# Shaping a nanobody against the repressor YtrA

The target is YtrA, a helix-turn-helix transcriptional repressor from Bacillales: MISLNHALDIPLYRQLSTQIMESVVRGELLAGDTLPSVRALAGDLGVNMHTVNKSYHELEAKGIIEIVPKKGAVIKAKEQKISTKRLEGLSDEFRPIVVEALINGMNQEEIYMLITNIISKVRED

The starting binder is a nanobody (VHH): QLQLVESGGGLVQAGGSMRLSCAASRNSGFVFWGWHRQAPGKQRELVAKIVVYDPDYADSVKGRFTISRDNTKNTVYLQMNSLKVEDTAVYYCAALALKKGQKYWGQGTQVTVSS

Predicted starting complex, target first:
Amino acid sequence: MISLNHALDIPLYRQLSTQIMESVVRGELLAGDTLPSVRALAGDLGVNMHTVNKSYHELEAKGIIEIVPKKGAVIKAKEQKISTKRLEGLSDEFRPIVVEALINGMNQEEIYMLITNIISKVRED
Amino acid sequence: QLQLVESGGGLVQAGGSMRLSCAASRNSGFVFWGWHRQAPGKQRELVAKIVVYDPDYADSVKGRFTISRDNTKNTVYLQMNSLKVEDTAVYYCAALALKKGQKYWGQGTQVTVSS
Repeated sequence: MISLNHALDIPLYRQLSTQIMESVVRGELLAGDTLPSVRALAGDLGVNMHTVNKSYHELEAKGIIEIVPKKGAVIKAKEQKISTKRLEGLSDEFRPIVVEALINGMNQEEIYMLITNIISKVRED
Repeated sequence: QLQLVESGGGLVQAGGSMRLSCAASRNSGFVFWGWHRQAPGKQRELVAKIVVYDPDYADSVKGRFTISRDNTKNTVYLQMNSLKVEDTAVYYCAALALKKGQKYWGQGTQVTVSS
């Protein structure tokens, strides 16, 4: 029953951008859906507008949303397949996490189980 | 349609504890969960909120109340300890979905703290 402290030590803008991506994975946000304005969401959440703006810019950089003039932040259509460049980028981000798990004595099967559990929790409603 | 359903309210002696629950009828990607309360003759006030995983509290309840969420059950909890008569109020659950910033409110549950 121990939750990961990463959620508490992770910057709020990163937590927000991750939650938005999880909502897309779960189908709660669909391509063409519009996110609230930065000002409206910041007001509703009680956080600085810079936090929401930083989250939206991170999502735009990752290709998850598009900032459309006069329409705002819009969820982008899913690509048919991941590009080689994006796959390499994900691999580079994932590598240090896997190495840390191995150094802490996790074997391959335990790492696979961890990943399986994460995927299950992200997709569960 | 989508509903927030509170439970756990009732009568409790001062100094006692009570746990409120708020369940969403389905997963809707809520980034915000909050508990508000409205005492007789007062304005509704935010008591506790959790933005993603980051909790925050009104000064009047810090150290006594704890908000937590269970994403696998689409549920948020408010653990209330060391209750005081001034905590008597109707408690409302609120949630904010990302889709167009839609806000949802529960029906409210009465908490009465007797001296």

The site is a largely helical surface where target Leu12, Leu16, Ile20, Leu29 and Leu45 offer nonpolar contact among the polar Gln15 and Gln19 and the acidic Glu28, Asp33 and Asp44. All three of the nanobody's binding loops, CDR1, CDR2 and CDR3, reach it. Residues are numbered sequentially along each chain, not by an antibody convention.

Every structure and every change in binding described here is computed, and none is measured. Each round mutates the incumbent, the best design so far.

## Round 1: Ser28Ala/Gly29Ala

The CDR1 pair Ser28Ala/Gly29Ala is expected to reduce affinity. Both original residues graze target Glu28, and the glycine also brushes target Ser23. The variant cannot be placed on the target with confidence. Such light contacts do not explain the loss, although the loop's preferred shape may have changed.

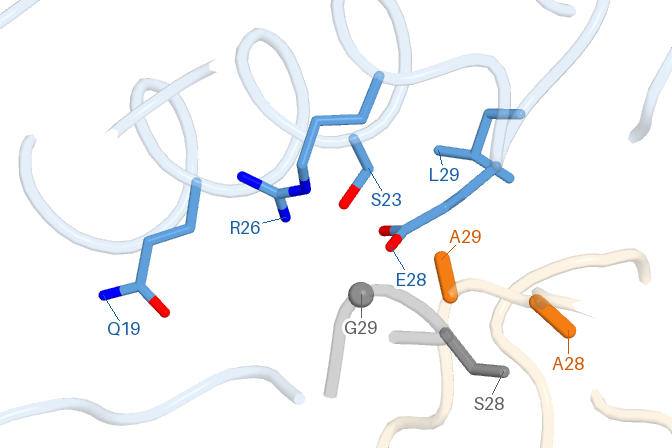
Ser28Ala/Gly29Ala is shown with old side chains in gray, new ones in orange and target residues, including Ser23 and Glu28, in blue. Each close-up shows one of several predicted models, with close polar atoms joined by dashes; only those that persist from model to model count as bonds in the text.

## Round 2: Val31Leu

Predicted affinity is lower with Val31Leu. The CDR1 valine rests against target Leu16 and Gln19, whereas the leucine variant has no reliable binding mode. Both side chains are hydrophobic, so leucine's greater reach or different branching is the likelier difficulty.

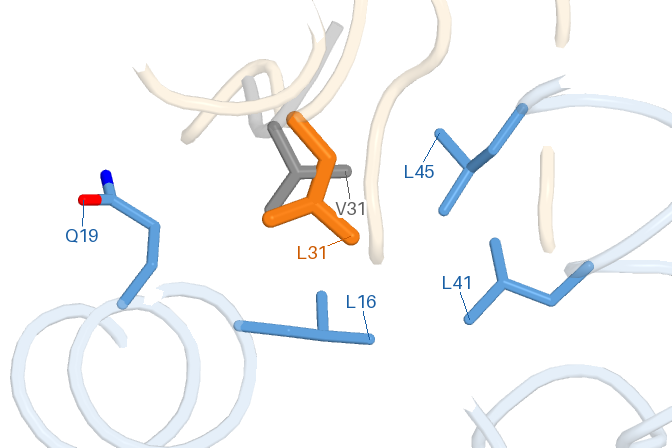
Val31Leu appears beside target Leu16, Gln19, Leu41 and Leu45.

## Round 3: Gly29Ala/Lys100Gly

Gly29Ala/Lys100Gly is disfavored by the calculation. Binder Gly29 makes only glancing contact, but Lys100 in CDR3 forms a main-chain hydrogen bond with the backbone of target Thr34. Glycine could make that bond too, though its flexibility might loosen the loop. The variant's placement is uncertain, and neither mutation can be blamed separately.

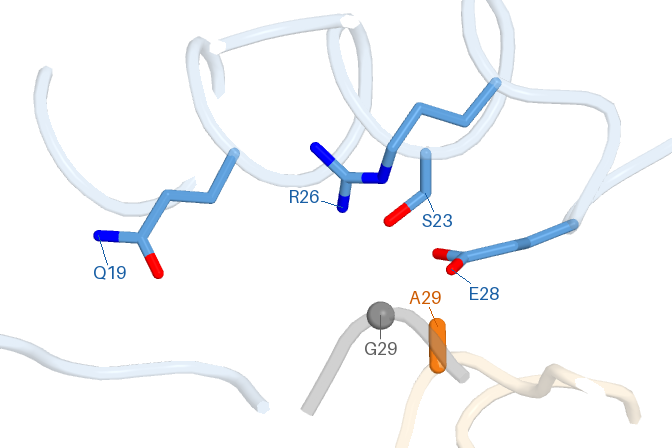
Gly29Ala is drawn with target Gln19, Ser23, Arg26 and Glu28.

## Round 4: Lys99Val

Lys99Val is predicted to destabilize the complex. The CDR3 lysine lies against target Asp33, and no dependable pose emerges without it. A short, neutral valine plausibly lacks both the reach and the charge that suit this acidic neighbor.

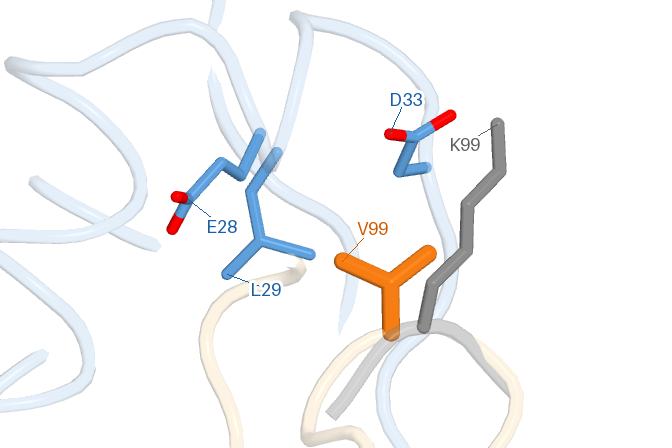
Lys99Val is overlaid on the incumbent's pose near target Glu28, Leu29 and Asp33.

## Round 5: Val31Thr/Leu98Tyr

Val31Thr/Leu98Tyr lowers predicted affinity. In the incumbent, Val31 meets target Leu16 and Gln19, while Leu98 in CDR3 sits on target Ile20 and Leu29. Each mutation brings a hydroxyl toward largely nonpolar surroundings, and tyrosine adds bulk. Either could be costly, but the variant's pose is too uncertain to tell.

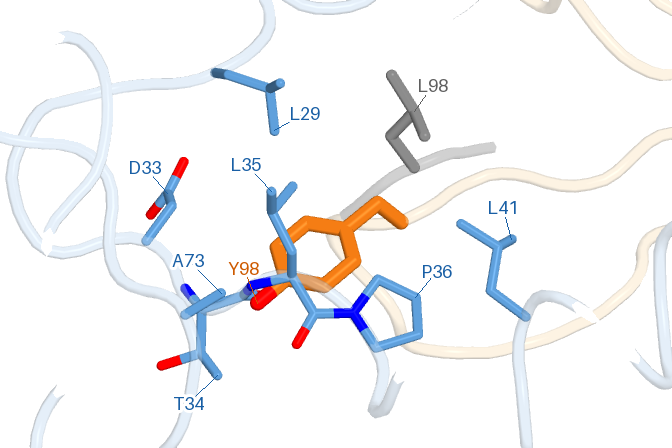
Leu98Tyr is superimposed on the incumbent's pose among target Leu29, Leu35, Pro36 and Leu41.

## Round 6: Leu98Val/Lys99Ala

The calculation disfavors Leu98Val/Lys99Ala, so the starting design remains the incumbent. Shortening these side chains probably withdraws position 98 from target Ile20 and Leu29, and position 99 from target Asp33. No trustworthy pose is available to confirm this.

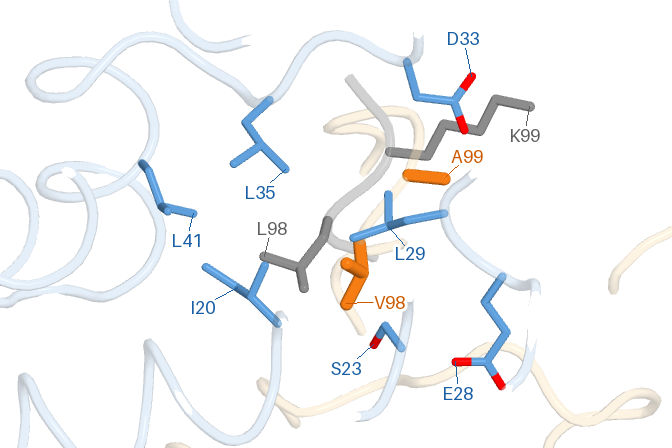
Leu98Val/Lys99Ala is laid over the incumbent's pose beside target Ile20, Leu29 and Asp33.

## Round 7: Asn27Arg

Asn27Arg is expected to enhance affinity greatly, and the variant becomes the incumbent. The CDR1 asparagine hydrogen-bonds to target Glu28. Arginine instead lies against that glutamate and hydrogen-bonds to the backbone of target Arg123 and Asp125, at the C-terminus. Its length and positive guanidinium group seem well suited to linking these acidic parts of the target.

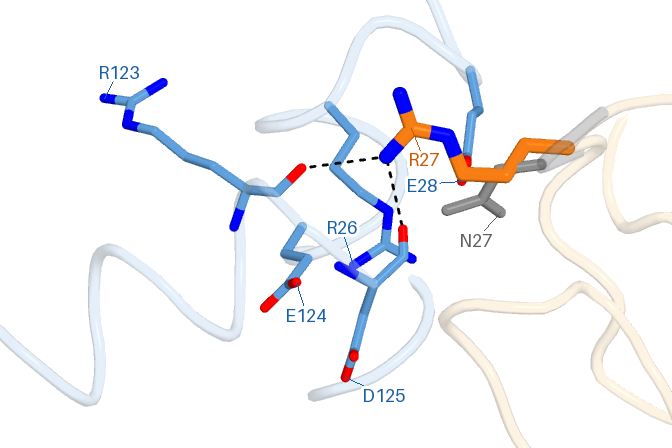
Asn27Arg is shown with target Arg26, Glu28, Arg123, Glu124 and Asp125.

## Round 8: Lys103Trp

Lys103Trp is predicted to stabilize the complex and is carried forward. The CDR3 lysine forms a salt bridge with target Asp44. Tryptophan gives up the charge but stays against the aspartate and hydrogen-bonds to it, so the indole's broad face and NH donor may more than compensate. Elsewhere, binder Asp54 gains a hydrogen bond to target Gln15, which could also contribute.

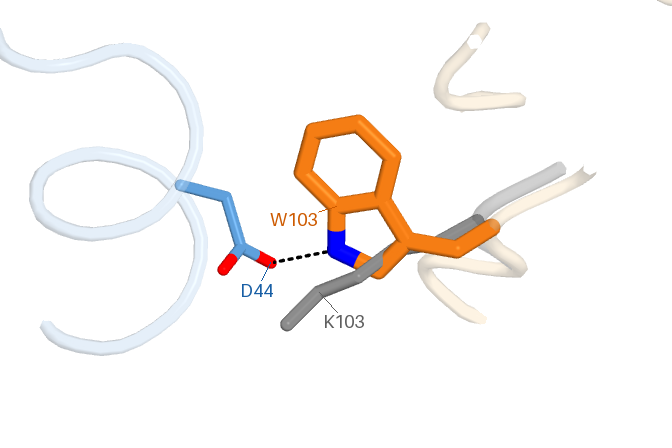
Lys103Trp appears next to target Asp44.

## Round 9: Gly29Ala/Val51Ile

Predicted affinity is higher with Gly29Ala/Val51Ile, and both mutations join the incumbent. Binder Gly29, by now making a backbone hydrogen bond to target Glu28, gives way to an alanine that contacts target Leu29. In CDR2, isoleucine keeps valine's partners, target Leu12 and Leu45, while adding a carbon.

The backbone of binder Phe30 gains a hydrogen bond to target Gln19, and binder Val52 gains contact with target Leu12 and Gln19. Against this, binder Lys49 loses its bond to the backbone of target Leu45, and binder Leu98 leaves target Leu29. A better overall fit is plausible, but neither mutation can take sole credit.

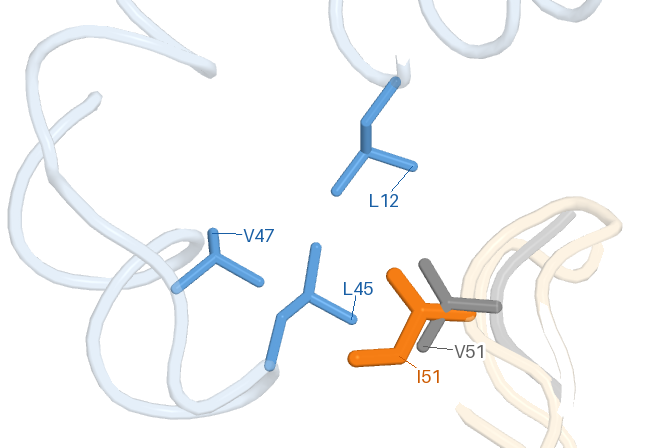
Val51Ile is drawn among target Leu12, Leu45 and Val47.

## Round 10: Phe32Trp/Pro55Phe

Phe32Trp/Pro55Phe is strongly disfavored by the calculation. Phe32 in CDR1 leans on target Leu45, while Pro55 in CDR2 only skims target Leu8. The variant yields no credible pose. A larger ring may crowd the leucine, or removing proline may relax a useful backbone constraint.

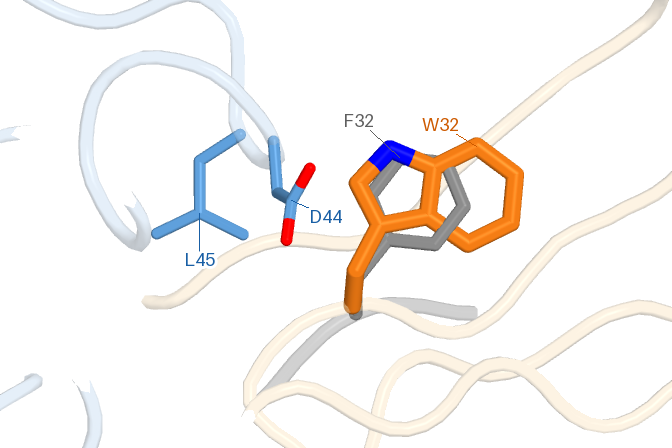
Phe32Trp is overlaid on the incumbent's pose by target Asp44 and Leu45.

## Round 11: Arg27Gln/Leu98Ile

Arg27Gln/Leu98Ile is expected to reduce affinity sharply. Despite the nearby positive charge of target Arg26, the incumbent's Arg27 forms a salt bridge with target Glu28 and bonds to the backbone of target Asp125. Glutamine retains only the packing against the glutamate.

Binder Ile98 extends leucine's contact with target Ile20 to target Leu29, Leu35 and Pro36. Binder Val31 moves from target Leu45 to Leu16, and binder Val52 and Tyr53 lose target Leu12 and Ala7, respectively. Losing the arginine is a likely cause, though the pairing leaves this open.

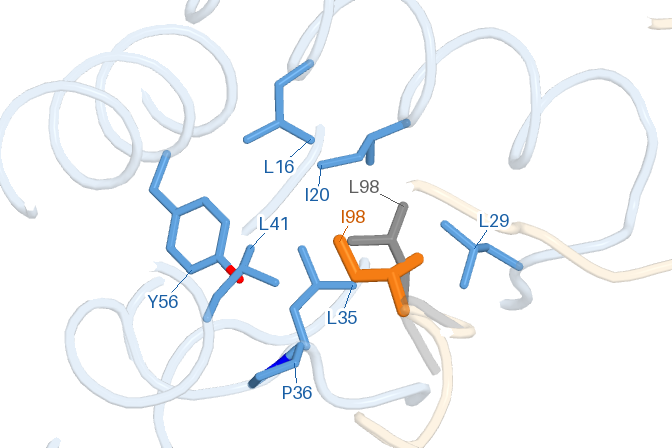
Leu98Ile is shown with target residues including Ile20, Leu29, Leu35 and Pro36.

## Round 12: Val52Trp

With Val52Trp, predicted affinity is much lower. The CDR2 valine nestles among target Leu12, Gln15, Leu16 and Gln19. Tryptophan reaches target Leu45 and hydrogen-bonds to Gln19, but both it and binder Ile51 lose target Leu12. Binder Tyr53 also loses its contact with target Ala7 and its backbone bond to target Gln15. The large ring appears to win contacts at its neighbors' expense.

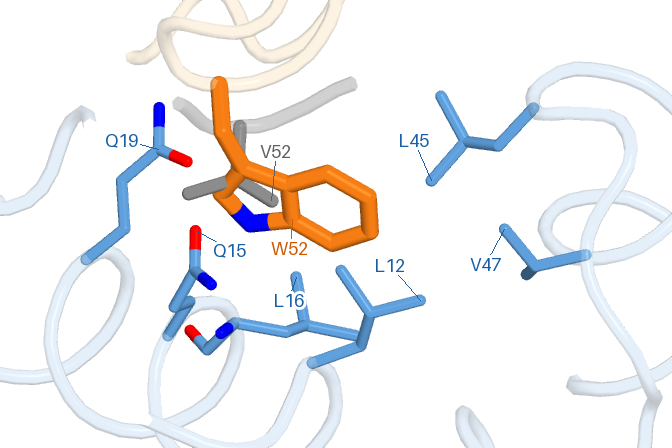
Val52Trp appears among target Leu12, Gln15, Leu16, Gln19 and Leu45.

## Round 13: Ser28Tyr/Val31Met

Ser28Tyr/Val31Met is predicted to destabilize the complex markedly. Tyrosine, like serine, hardly engages target Glu28, while methionine trades valine's current partner, target Leu45, for target Gln19 and Ile20. Binder Lys49 and Leu98 gain contacts, but the bond from binder Phe30 to target Gln19 disappears, as does CDR2 packing on target Leu12 and Ala7. As in round 2, a longer residue at position 31 may fit poorly, although tyrosine could share the blame.

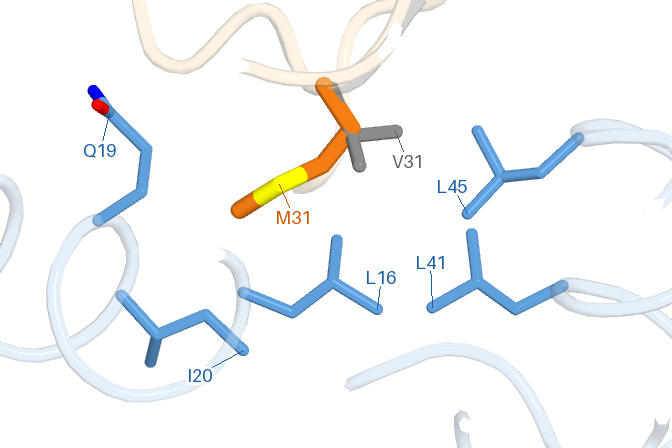
Val31Met is drawn with target Leu16, Gln19, Ile20 and Leu45.

## Round 14: Ile51Tyr

The calculation heavily disfavors Ile51Tyr. Isoleucine spans target Leu12 and Leu45, whereas tyrosine keeps only Leu45, and the nanobody shifts. Binder Phe30 leaves target Gln19 for target Met1 and Ile2, and binder Phe32 and Val52 lose target Leu45 and Leu12, respectively. The aromatic ring seems too large for the original arrangement.

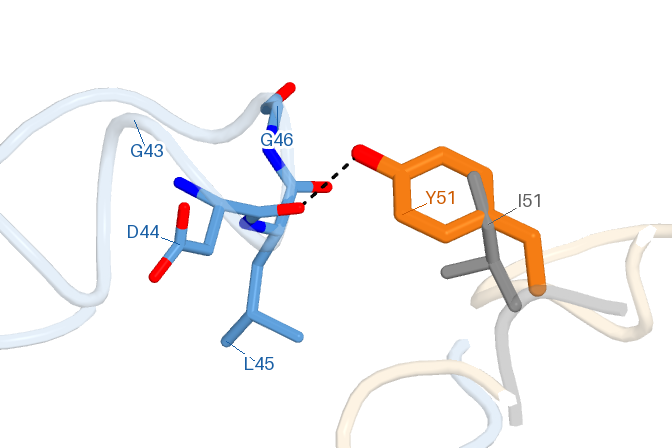
Ile51Tyr is shown near target Asp44 and Leu45, with the incumbent laid onto the variant's pose.

## Round 15: Lys49Ile/Gly101Phe

Lys49Ile/Gly101Phe is expected to reduce affinity substantially. Lys49 in CDR2 lightly touches target Leu45, and Gly101 in CDR3 grazes target Pro36 and Asp44. The variant has no convincing placement. There may be too little room for a phenyl ring, but the loss of lysine could matter as well.

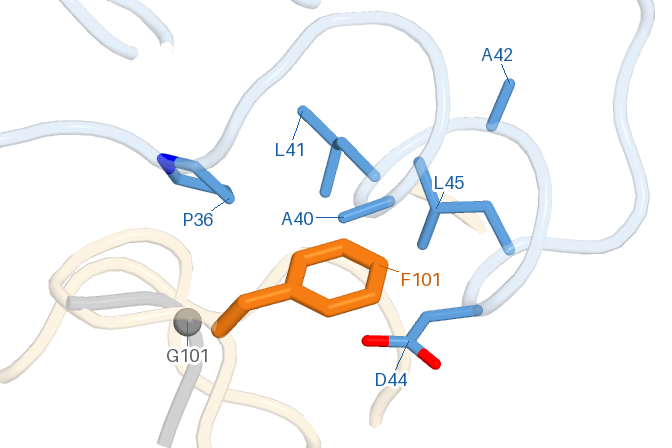
Gly101Phe is superimposed on the incumbent's pose near target Pro36, Leu41 and Asp44.

## Round 16: Val52Thr/Pro55Ile

Predicted affinity is far lower for Val52Thr/Pro55Ile, whose pose is unreliable. Threonine resembles valine in shape but would bring a hydroxyl near target Leu12 and Leu16, where shedding water could be costly. Binder Pro55, only faintly in touch with target Leu8, may matter for loop geometry. The two effects cannot be separated.

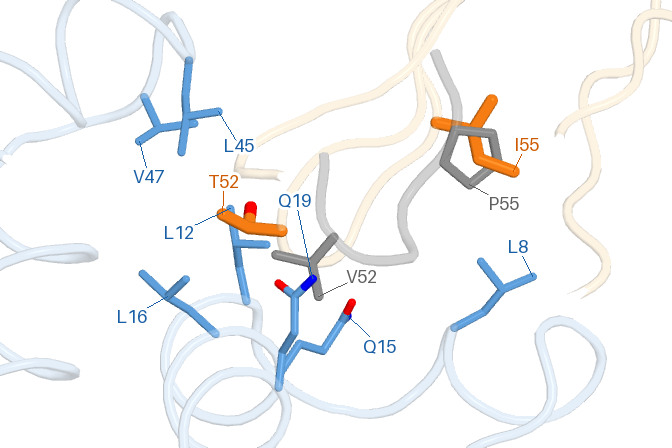
Val52Thr/Pro55Ile is laid over the incumbent's pose with target Leu8, Leu12, Gln15 and Leu16.

## Round 17: Asp54Met

Asp54Met leaves predicted affinity essentially unchanged, and the incumbent keeps its aspartate. This CDR2 position exchanges a hydrogen bond to target Gln15 for nonpolar contact with target Leu8, while binder Leu98 regains target Leu29. The gains and the loss apparently balance.

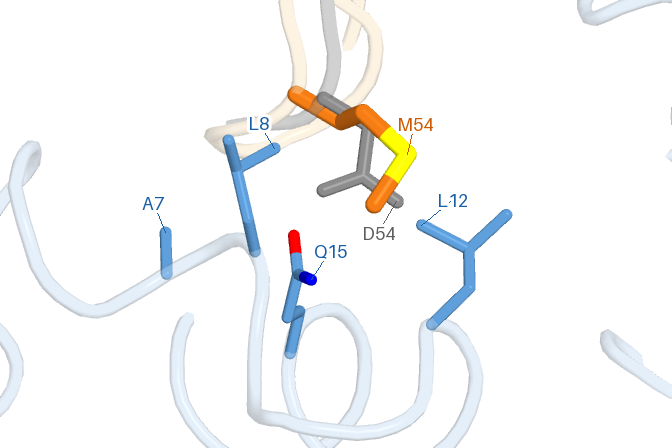
Asp54Met appears beside target Ala7, Leu8, Leu12 and Gln15.

## Round 18: Arg27Asn

The reversion Arg27Asn is predicted to destabilize the complex severely. Short, neutral asparagine cannot form arginine's salt bridge with target Glu28 and is unlikely to reach the backbone of target Asp125. The variant cannot be positioned reliably, which suggests that the other retained mutations do not make up for the arginine.

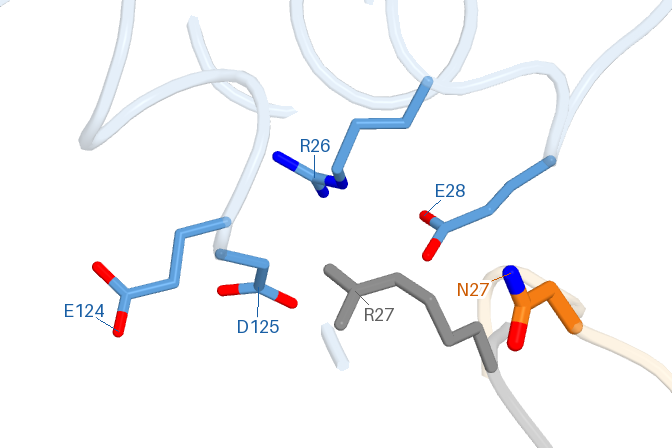
Arg27Asn is drawn with target Arg26, Glu28, Glu124 and Asp125.

## Round 19: Gly101Val

Gly101Val is strongly disfavored by the calculation. Valine presses on target Pro36, which glycine only brushes, and contacts change well beyond CDR3. Binder Arg27 comes against the like-charged target Arg26, binder Phe30 loses its bond to target Gln19, and binder Val31 and Val52 lose target Leu45 and Leu12, respectively. Added bulk here seems to disturb the seating of the other loops.

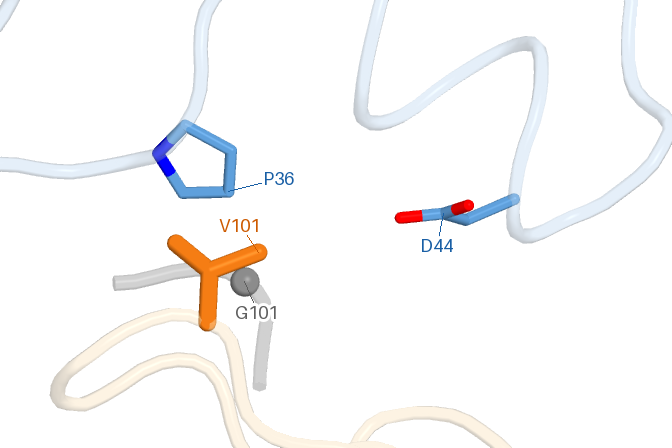
Gly101Val is shown beside target Pro36 and Asp44.

## The final design and what YtrA asks of a binder

The best design, from round 9, carries Asn27Arg/Gly29Ala/Val51Ile/Lys103Trp. Its interface is confidently modelled, and its predicted affinity is far higher than that of the starting nanobody.

Its sequence is: QLQLVESGGGLVQAGGSMRLSCAASRRSAFVFWGWHRQAPGKQRELVAKIIVYDPDYADSVKGRFTISRDNTKNTVYLQMNSLKVEDTAVYYCAALALKKGQWYWGQGTQVTVSS

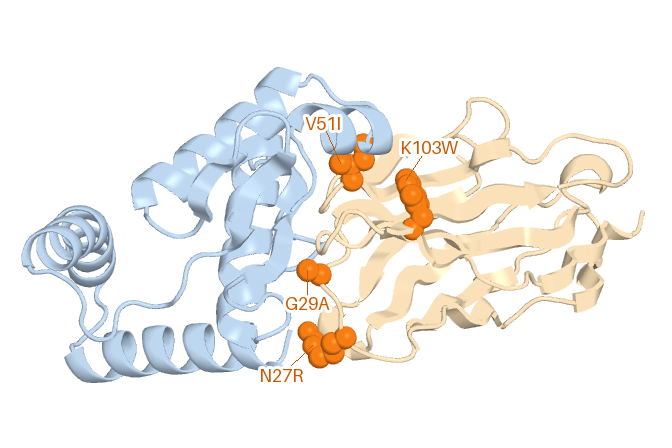
The final complex shows the target in pale blue and the binder in pale orange, with side chains that differ from the start as orange spheres.

The predictions most clearly favor arginine at binder position 27, where a long, positive side chain can pair with target Glu28 and reach the C-terminal backbone. Near the other acidic residues, they prefer lysine to valine at position 99, beside target Asp33, but tryptophan to lysine at position 103, beside target Asp44. Opposite charge alone is therefore an incomplete guide.

Over the target's leucines and Ile20, the favored design places compact aliphatic residues, Ala29, Val31, Ile51, Val52 and Leu98, along with Phe32. Ala29 and Ile51 are supported only as a pair. Backbone hydrogen bonds from binder Phe30, Tyr53 and Lys100 to target Gln19, Gln15 and Thr34, respectively, accompany this packing, while position 54 accepts aspartate or methionine.

The predictions argue against longer side chains at binder position 31, large aromatics at 51 and 52, and added bulk at Gly101. Keeping binder Pro55 is prudent, although it is never changed alone. On this surface, a new local contact tends to be disfavored when it costs CDR2 its packing against target Leu12.